Engineer: Here is a 74-residue minibinder against a nucleotide modification associated domain-containing protein from Pseudomonadota.

Target: MPMNAMPRIYSYKLSRDFGFAPNPFHGVCTLATCKPQIREGAQVGDLVFGFGSKALNLEERMIFAMRVTEKLSFQQYWDDPRFSVKKVSFSSSKAAAFGDNIYHLDRGQWIQEDSHHSLEGGELNKANLDRDLGSENVLVSNDFVYWGAGAVPIPDHLRVLDGDDLYPNGRFFRSRHSEIFRSEVARWFANLPERGNLGRPTCW

Starting binder: MSRRDDDDYFTPEERRERRIQFQAAEFYDDVLEDARRNGRPPMTPEEIVREFLRRYASEDDRPFVARVLEQLRR

Modelled complex:
Amino acid sequence: MPMNAMPRIYSYKLSRDFGFAPNPFHGVCTLATCKPQIREGAQVGDLVFGFGSKALNLEERMIFAMRVTEKLSFQQYWDDPRFSVKKVSFSSSKAAAFGDNIYHLDRGQWIQEDSHHSLEGGELNKANLDRDLGSENVLVSNDFVYWGAGAVPIPDHLRVLDGDDLYPNGRFFRSRHSEIFRSEVARWFANLPERGNLGRPTCW
Amino acid sequence: MSRRDDDDYFTPEERRERRIQFQAAEFYDDVLEDARRNGRPPMTPEEIVREFLRRYASEDDRPFVARVLEQLRR
């Protein structure tokens, strides 16, 4: 097997689920904002799992899982016609209101589009800009399941697998797992019976 | 019967509430990370609400902001 054949597993809890990060709409799941450490470290082939939290009243439930199939810069994401539908519109749909395609360069300066990461009226939100620019990478997945508000229980065998637990302990993400753990999680993910957007965001 | 909310847009007030909810989650994460990085106790709940309102909202939002931040602390 190639060195990168064994995916890393990134797991974290969501404190909010608006369909923004992750954005599961239009047949492709993206992580374009938030979680700069995950967006920097995850490679094509890696798996990302997002779980409910006490704040969402969805403890120990799976909100989404995705295999990273592309990794783009913000500017590549902005310019790619496939992802124009991920740009923000406050006047068309709830999904469009939470578009995550919000960063692009204009003459060397980052533009932050009016969005849930800008201030009201599209004024620059420097704190969110600086956090999001902790990585300029967008994780793209065409191989995902998003349960959203219909978040499902985590299978018991993934809670105790090679001495490890897929459900993260605490607010920060986990990504350091044994090869046995990673292999079994990857097999479980590959065998999921459904793919795509199966539910609405929890916070809608 | 159609689920109209699934196909409709957010009202301006709903958008404002979601913006506050999302910003509060980011701000709270920033507060915790700053405290950890600098080895200091984090802001108190009252300080967090006060600073959030100053930066991102208005005094009229206080009851909602306080509730959102309380849920995030759970």

How does it sit?

Analyst: The structures and binding outcomes here are all computed, not measured. The binder's second helix lies across the target's Phe18 and its loop around His117, with acidic side chains facing target Arg16 and Arg131. Just before that helix, binder Phe10 rests against target Lys94, Ala97, Phe98 and Trp204.

Engineer: The first step is F22I with Q23N. Binder Phe22 touches target Arg16, Phe18, Phe20, Cys34 and His117, while Gln23 hydrogen-bonds to target Asn125 and Asn128. What happens?

Analyst: The pair is predicted to be beneficial and becomes the current lead. Ile22 meets target Phe18, Phe98 and His116. Asn23 keeps its partners and adds a hydrogen bond to the His116 backbone. Smaller side chains may fit this loop better, though neither change is isolated.

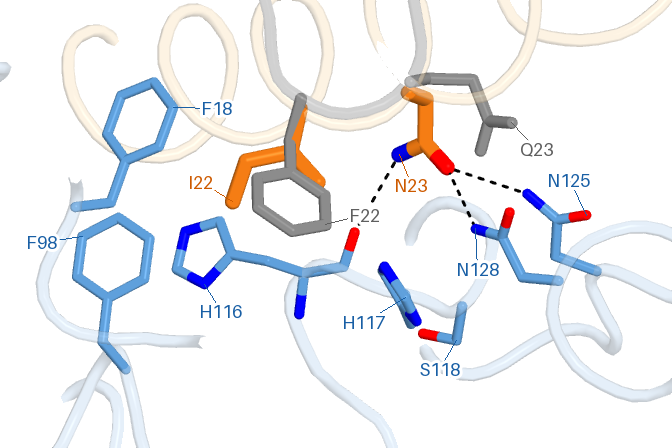
F22I and Q23N near target Phe18, His116 and Asn128, with old side chains gray, new ones orange and target residues blue. Dashes in these pictures mark polar contacts in a single prediction; the text counts only contacts that most of the models share.

Engineer: What about R36E, where the binder's arginine leans on target Phe172?

Analyst: It is predicted to be neutral, so Arg36 stays. Glutamate also touches Phe172, and binder Glu33 gains a salt bridge to target Arg131. Charge at position 36 seems to matter little.

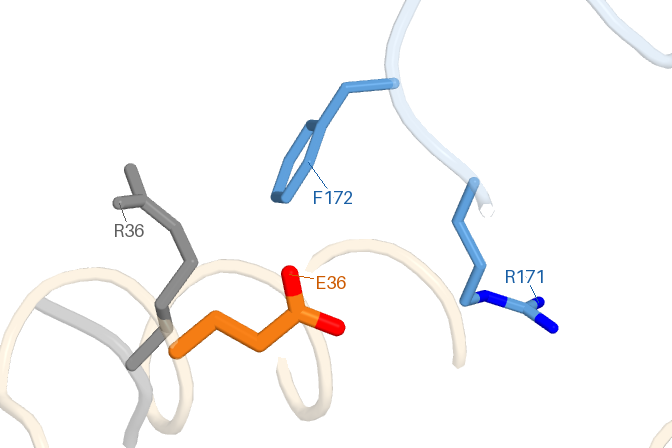
R36E beside target Arg171 and Phe172.

Engineer: Y9P replaces a binder loop tyrosine that contacts target Ser93.

Analyst: Proline is predicted to be beneficial and joins the current lead. It sits against target Ser91 and Ser92. Binder Asp8 loses its backbone pairing with target Lys94, but Asp5 bonds to that lysine and Asp6 reaches target Arg200 and Trp204. Proline's restricted backbone may steer this acidic stretch into place.

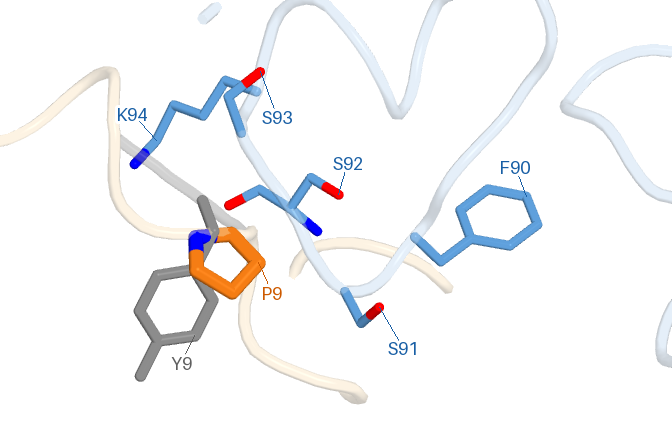
Y9P beside target Ser91, Ser92 and Ser93.

Engineer: Next come N23Q and D29E. Binder Asn23 bonds to target His116, Asn125 and Asn128, and Asp29 forms salt bridges with target Arg16 and Arg171.

Analyst: Together they are predicted to be neutral and are not kept. Gln23 loses the His116 bond, and Glu29 only grazes target Ser15. The contacts don't explain why those losses cost so little.

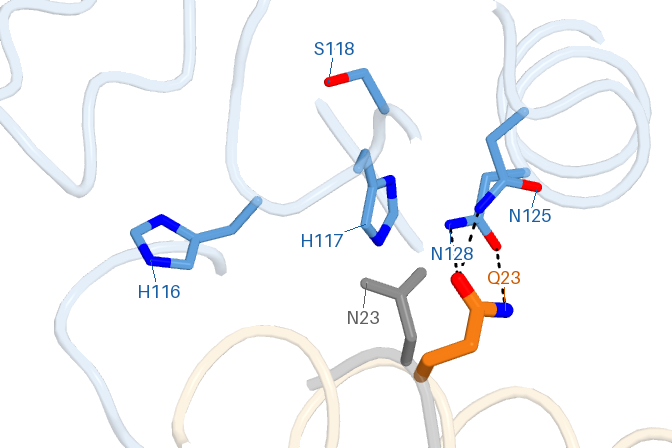
N23Q near target His116, Asn125 and Asn128.

Engineer: And I22H with Q71E? Binder Ile22 contacts target Phe18, Phe98 and His116, while Gln71 just brushes target Ala55.

Analyst: This step is predicted to be beneficial, and both changes enter the current lead. His22 nestles among target Phe18, Phe20, His116 and His117, hydrogen-bonding to His117 as binder Glu26 loses its own bond there. Binder Asn23 gains a bond to the target's Ser118 backbone, and Glu71 remains peripheral. A polar ring plausibly suits this aromatic, partly polar pocket, but the credit cannot be separated.

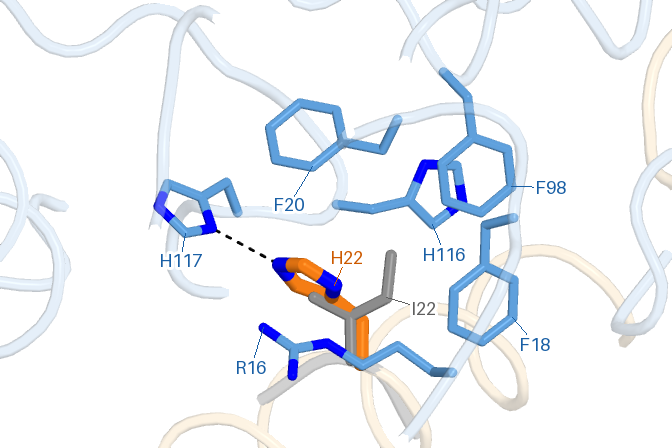
I22H among target Phe18, Phe20, His116 and His117.

Engineer: A25I comes with E33R. Binder Ala25 lies against target Arg16, and Glu33 lightly touches target Phe172.

Analyst: The combination is predicted to be strongly deleterious and is dropped. Ile25 still meets Arg16, but Arg33 puts positive charge near target Arg131, and binder Asn23 loses its bonds to the target backbone. Repulsion, added bulk or both could be shifting the helix.

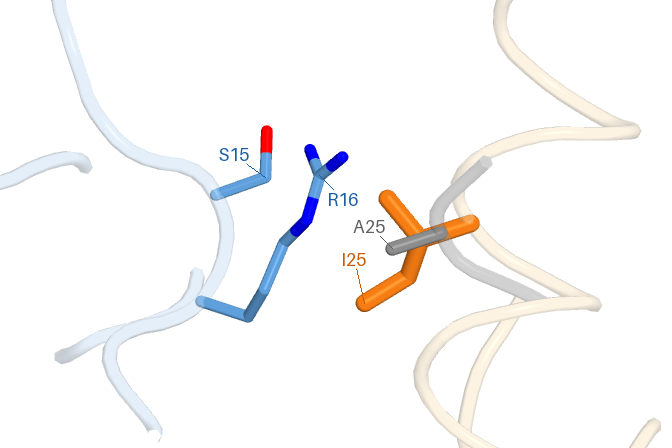
A25I beside target Ser15 and Arg16.

Engineer: What does R18E do alone? The binder's Arg18 lies on target Phe18 and Phe98 and hydrogen-bonds to the Trp204 backbone.

Analyst: It is predicted to be severely deleterious, leaving no reliable bound arrangement, so arginine stays. Glutamate is shorter, cannot donate that hydrogen bond and offers aromatic rings no positive charge, which probably explains the loss.

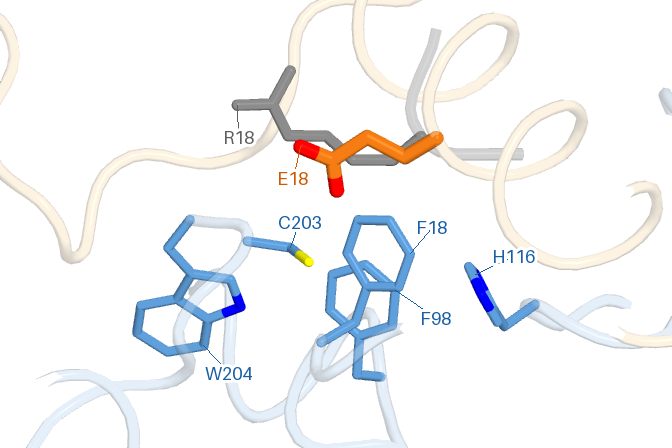
R18E near target Phe18, Phe98 and Trp204.

Engineer: D6E and D8E lengthen two binder acids. Both bond through their backbones to target Lys94, and Asp6 also engages target Arg200 and Trp204.

Analyst: That is predicted to be neutral, and the aspartates remain. Glu6 keeps only the Arg200 salt bridge, while Glu8 retains its Lys94 bond. This stretch appears tolerant of length.

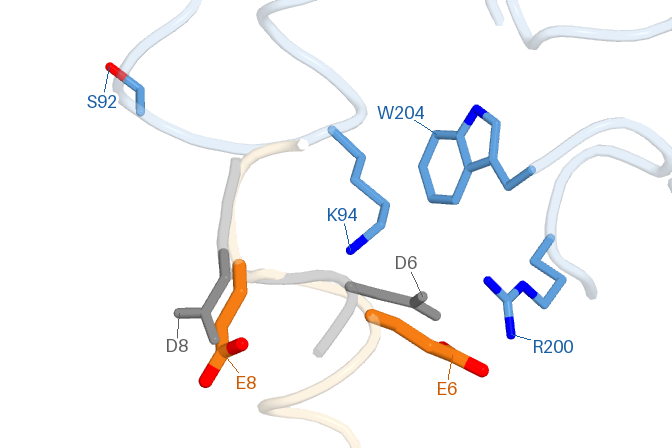
D6E and D8E near target Lys94, Arg200 and Trp204.

Engineer: Now D6E, at that same site, is paired with E26D. Binder Glu26 bridges target Arg16 and Arg131 and touches His117 and Asn128.

Analyst: This pairing is predicted to be deleterious and is set aside. Glu6 again holds Arg200. Asp26 keeps Arg16 and hydrogen-bonds to His117, but no longer reaches Arg131. Since D6E was tolerated in the previous step, the shorter acid at 26 is the likelier cause.

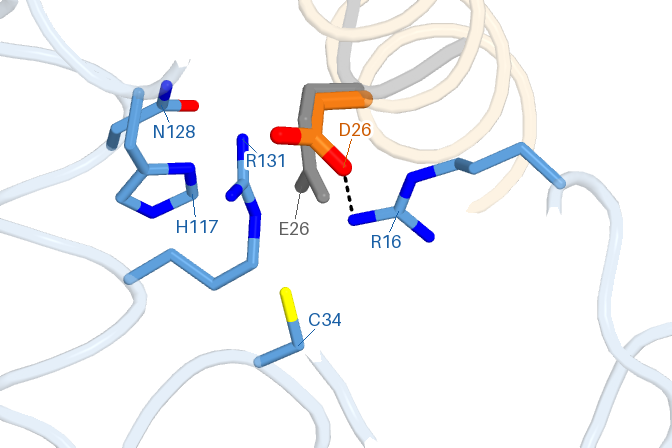
E26D near target Arg16, His117 and Arg131.

Engineer: Then R19Q with R74Y. Binder Arg19 forms salt bridges with target Asp114 and Glu120 and hydrogen bonds with Ser115, Ser118 and Leu119. Binder Arg74 rests on target Lys54.

Analyst: They are predicted to be highly deleterious, and neither is kept. Tyr74 still touches Lys54. Gln19 retains bonds to the Ser115 and Ser118 backbones but loses the salt bridges, and binder Arg16 picks up Glu120. This acidic loop probably needs a long, positive side chain at 19.

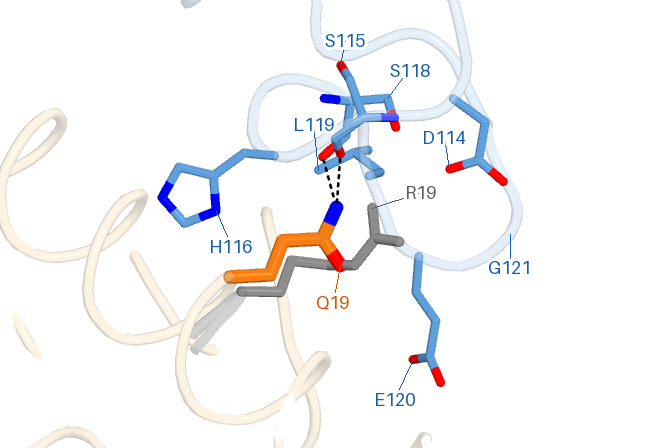
R19Q beside target Asp114, Ser118 and Glu120.

Engineer: How about R19T at that loop, together with F10M? Binder Phe10 contacts target Lys94, Ala97, Phe98 and Trp204.

Analyst: A strongly deleterious result is predicted, so both are discarded. Thr19 only skims target His116 and Ser118, and Met10 keeps just Ala97 and Phe98. Threonine looks too short for the loop, though losing the phenyl ring may also contribute.

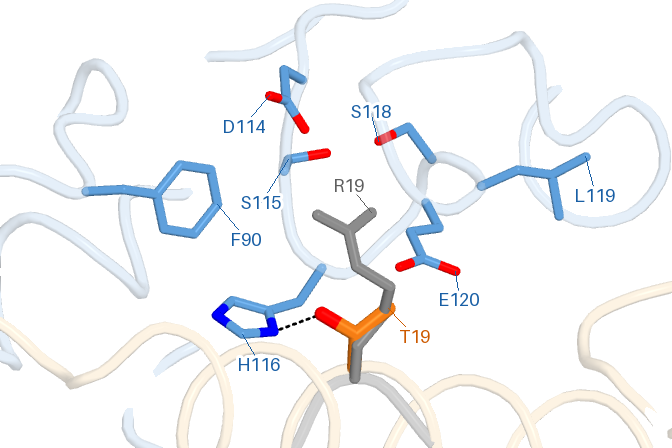
R19T beside target Asp114, His116 and Ser118.

Engineer: D5Y and D30H are next. Binder Asp5 bonds through its backbone to target Lys94, and Asp30 pairs with target Arg131.

Analyst: These are predicted to be severely deleterious and are not adopted. No dependable pose emerges. Removing acids from beside basic target residues may be responsible, but either change could dominate.

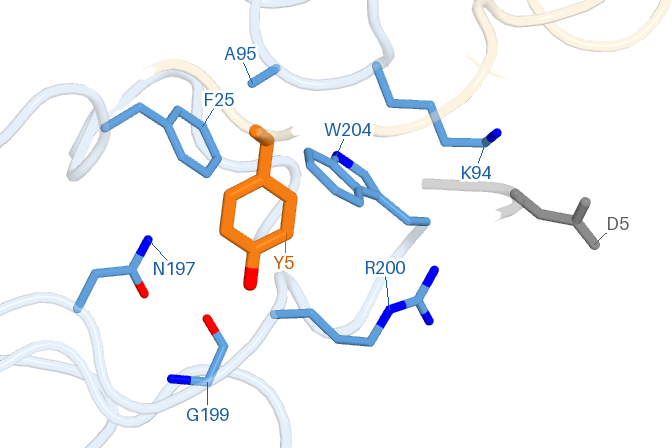
D5Y near target Lys94, Arg200 and Trp204, with the variant laid onto the earlier design's pose.

Engineer: What of D5F with D6R? Both binder aspartates bond to target Lys94, and Asp6 also contacts target Arg200 and Trp204.

Analyst: They are predicted to be neutral, leaving the current lead unchanged. Phe5 touches target Gly199, Arg6 finds no stable partner, and binder Asp7 bonds to the Lys94 backbone. The segment seems able to rearrange. Its tolerance of a ring at 5 also points toward D30H as the previous step's problem.

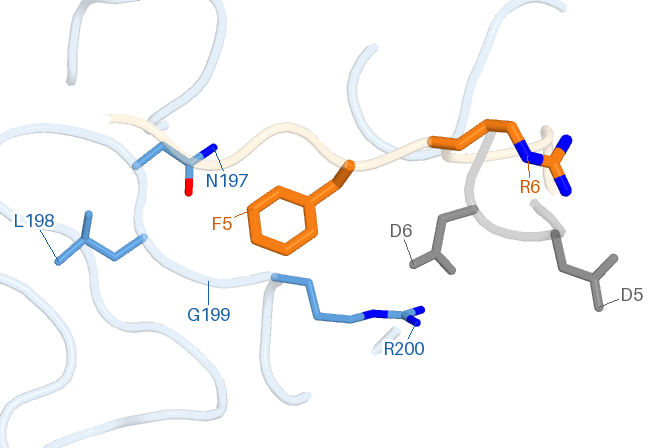
D5F and D6R near target Gly199 and Arg200, with the old binder laid onto the new pose.

Engineer: R16I is combined with R18E. Binder Arg16 grazes target Glu120, while Arg18 engages target Phe18, Phe98 and Trp204.

Analyst: This is predicted to be strongly deleterious, with no trustworthy pose, and is dropped. R18E did the same alone, so little can be learned about Ile16.

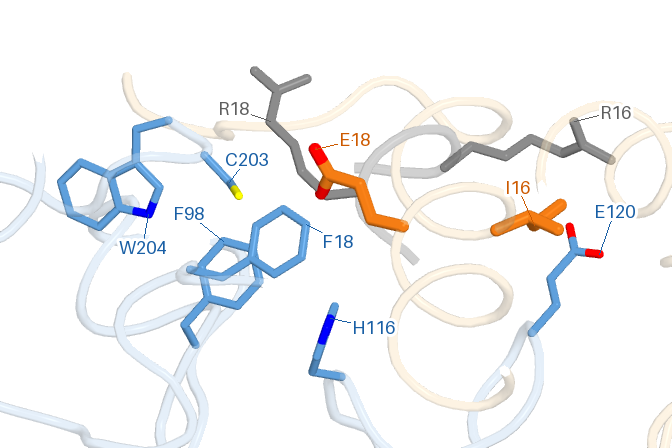
R16I and R18E near target Glu120, Phe18 and Trp204.

Engineer: And D5Q with E33N? Binder Asp5 has its backbone bond to target Lys94, and Glu33 brushes target Phe172.

Analyst: The effect is predicted to be neutral, and neither is carried forward. Gln5 lies against target Arg200, binder Asp6 loses its Lys94 pairing, and Asn33 still brushes Phe172. Neither position seems to require an acid.

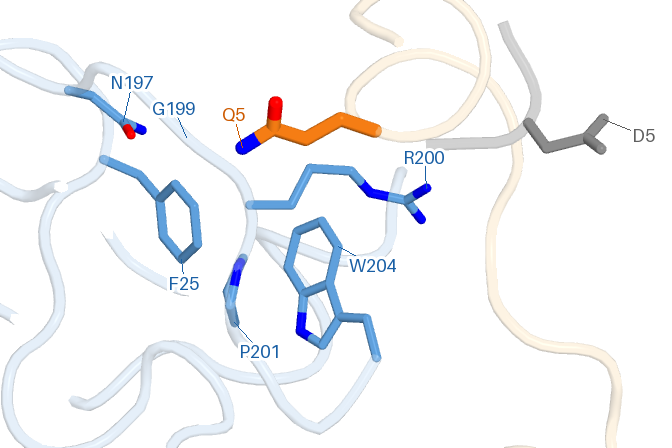
D5Q near target Arg200 and Trp204, with the old binder laid onto the new pose.

Engineer: D5S comes with D29I. Binder Asp5 bonds to target Lys94, and Asp29 bridges target Arg16 and Arg171.

Analyst: The two are predicted to be highly deleterious and are left out. Ser5 keeps the Lys94 bond, but Ile29 scarcely reaches Arg171, and binder Arg18 and Arg19 each lose a bond to the target backbone. Glutamate at 29 was tolerated without the salt bridges, so the trouble may be lost negative charge or isoleucine's branched, nonpolar shape.

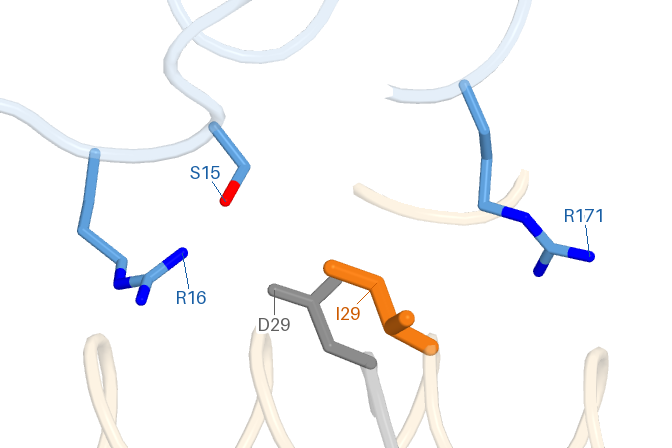
D29I near target Ser15, Arg16 and Arg171.

Engineer: Which design comes out best?

Analyst: The one carrying Y9P, F22H, Q23N and Q71E, which is predicted to bind far better than the start, with a confidently modelled interface.

Final binder: MSRRDDDDPFTPEERRERRIQHNAAEFYDDVLEDARRNGRPPMTPEEIVREFLRRYASEDDRPFVARVLEELRR

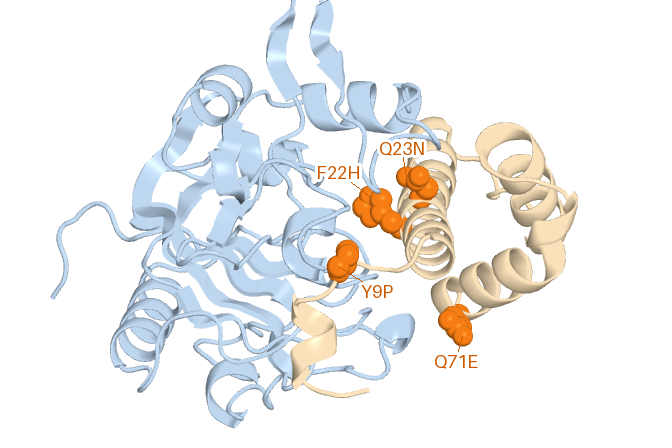
The whole final complex, target pale blue and binder pale orange, with side chains that differ from the start as orange spheres.

Engineer: So what does this target want from a binder?

Analyst: The predictions favor arginine at binder position 18, against target Phe18, Phe98 and Trp204, and at 19, in the acidic loop around Asp114 and Glu120. They favor proline at 9, probably beside phenylalanine at 10, and a polar ring at 22, while asparagine or glutamine can serve at 23. Acids at 26, 29 and 30 appear to suit the target's arginines, with glutamate's reach preferred at 26. Positions 5, 6, 8 and 36 look more forgiving.

The clearest thing to avoid is glutamate at 18. On evidence from paired changes, the predictions also disfavor shorter uncharged residues at 19, loss of the acids at 26 through 30, and bulk at 25 combined with positive charge at 33.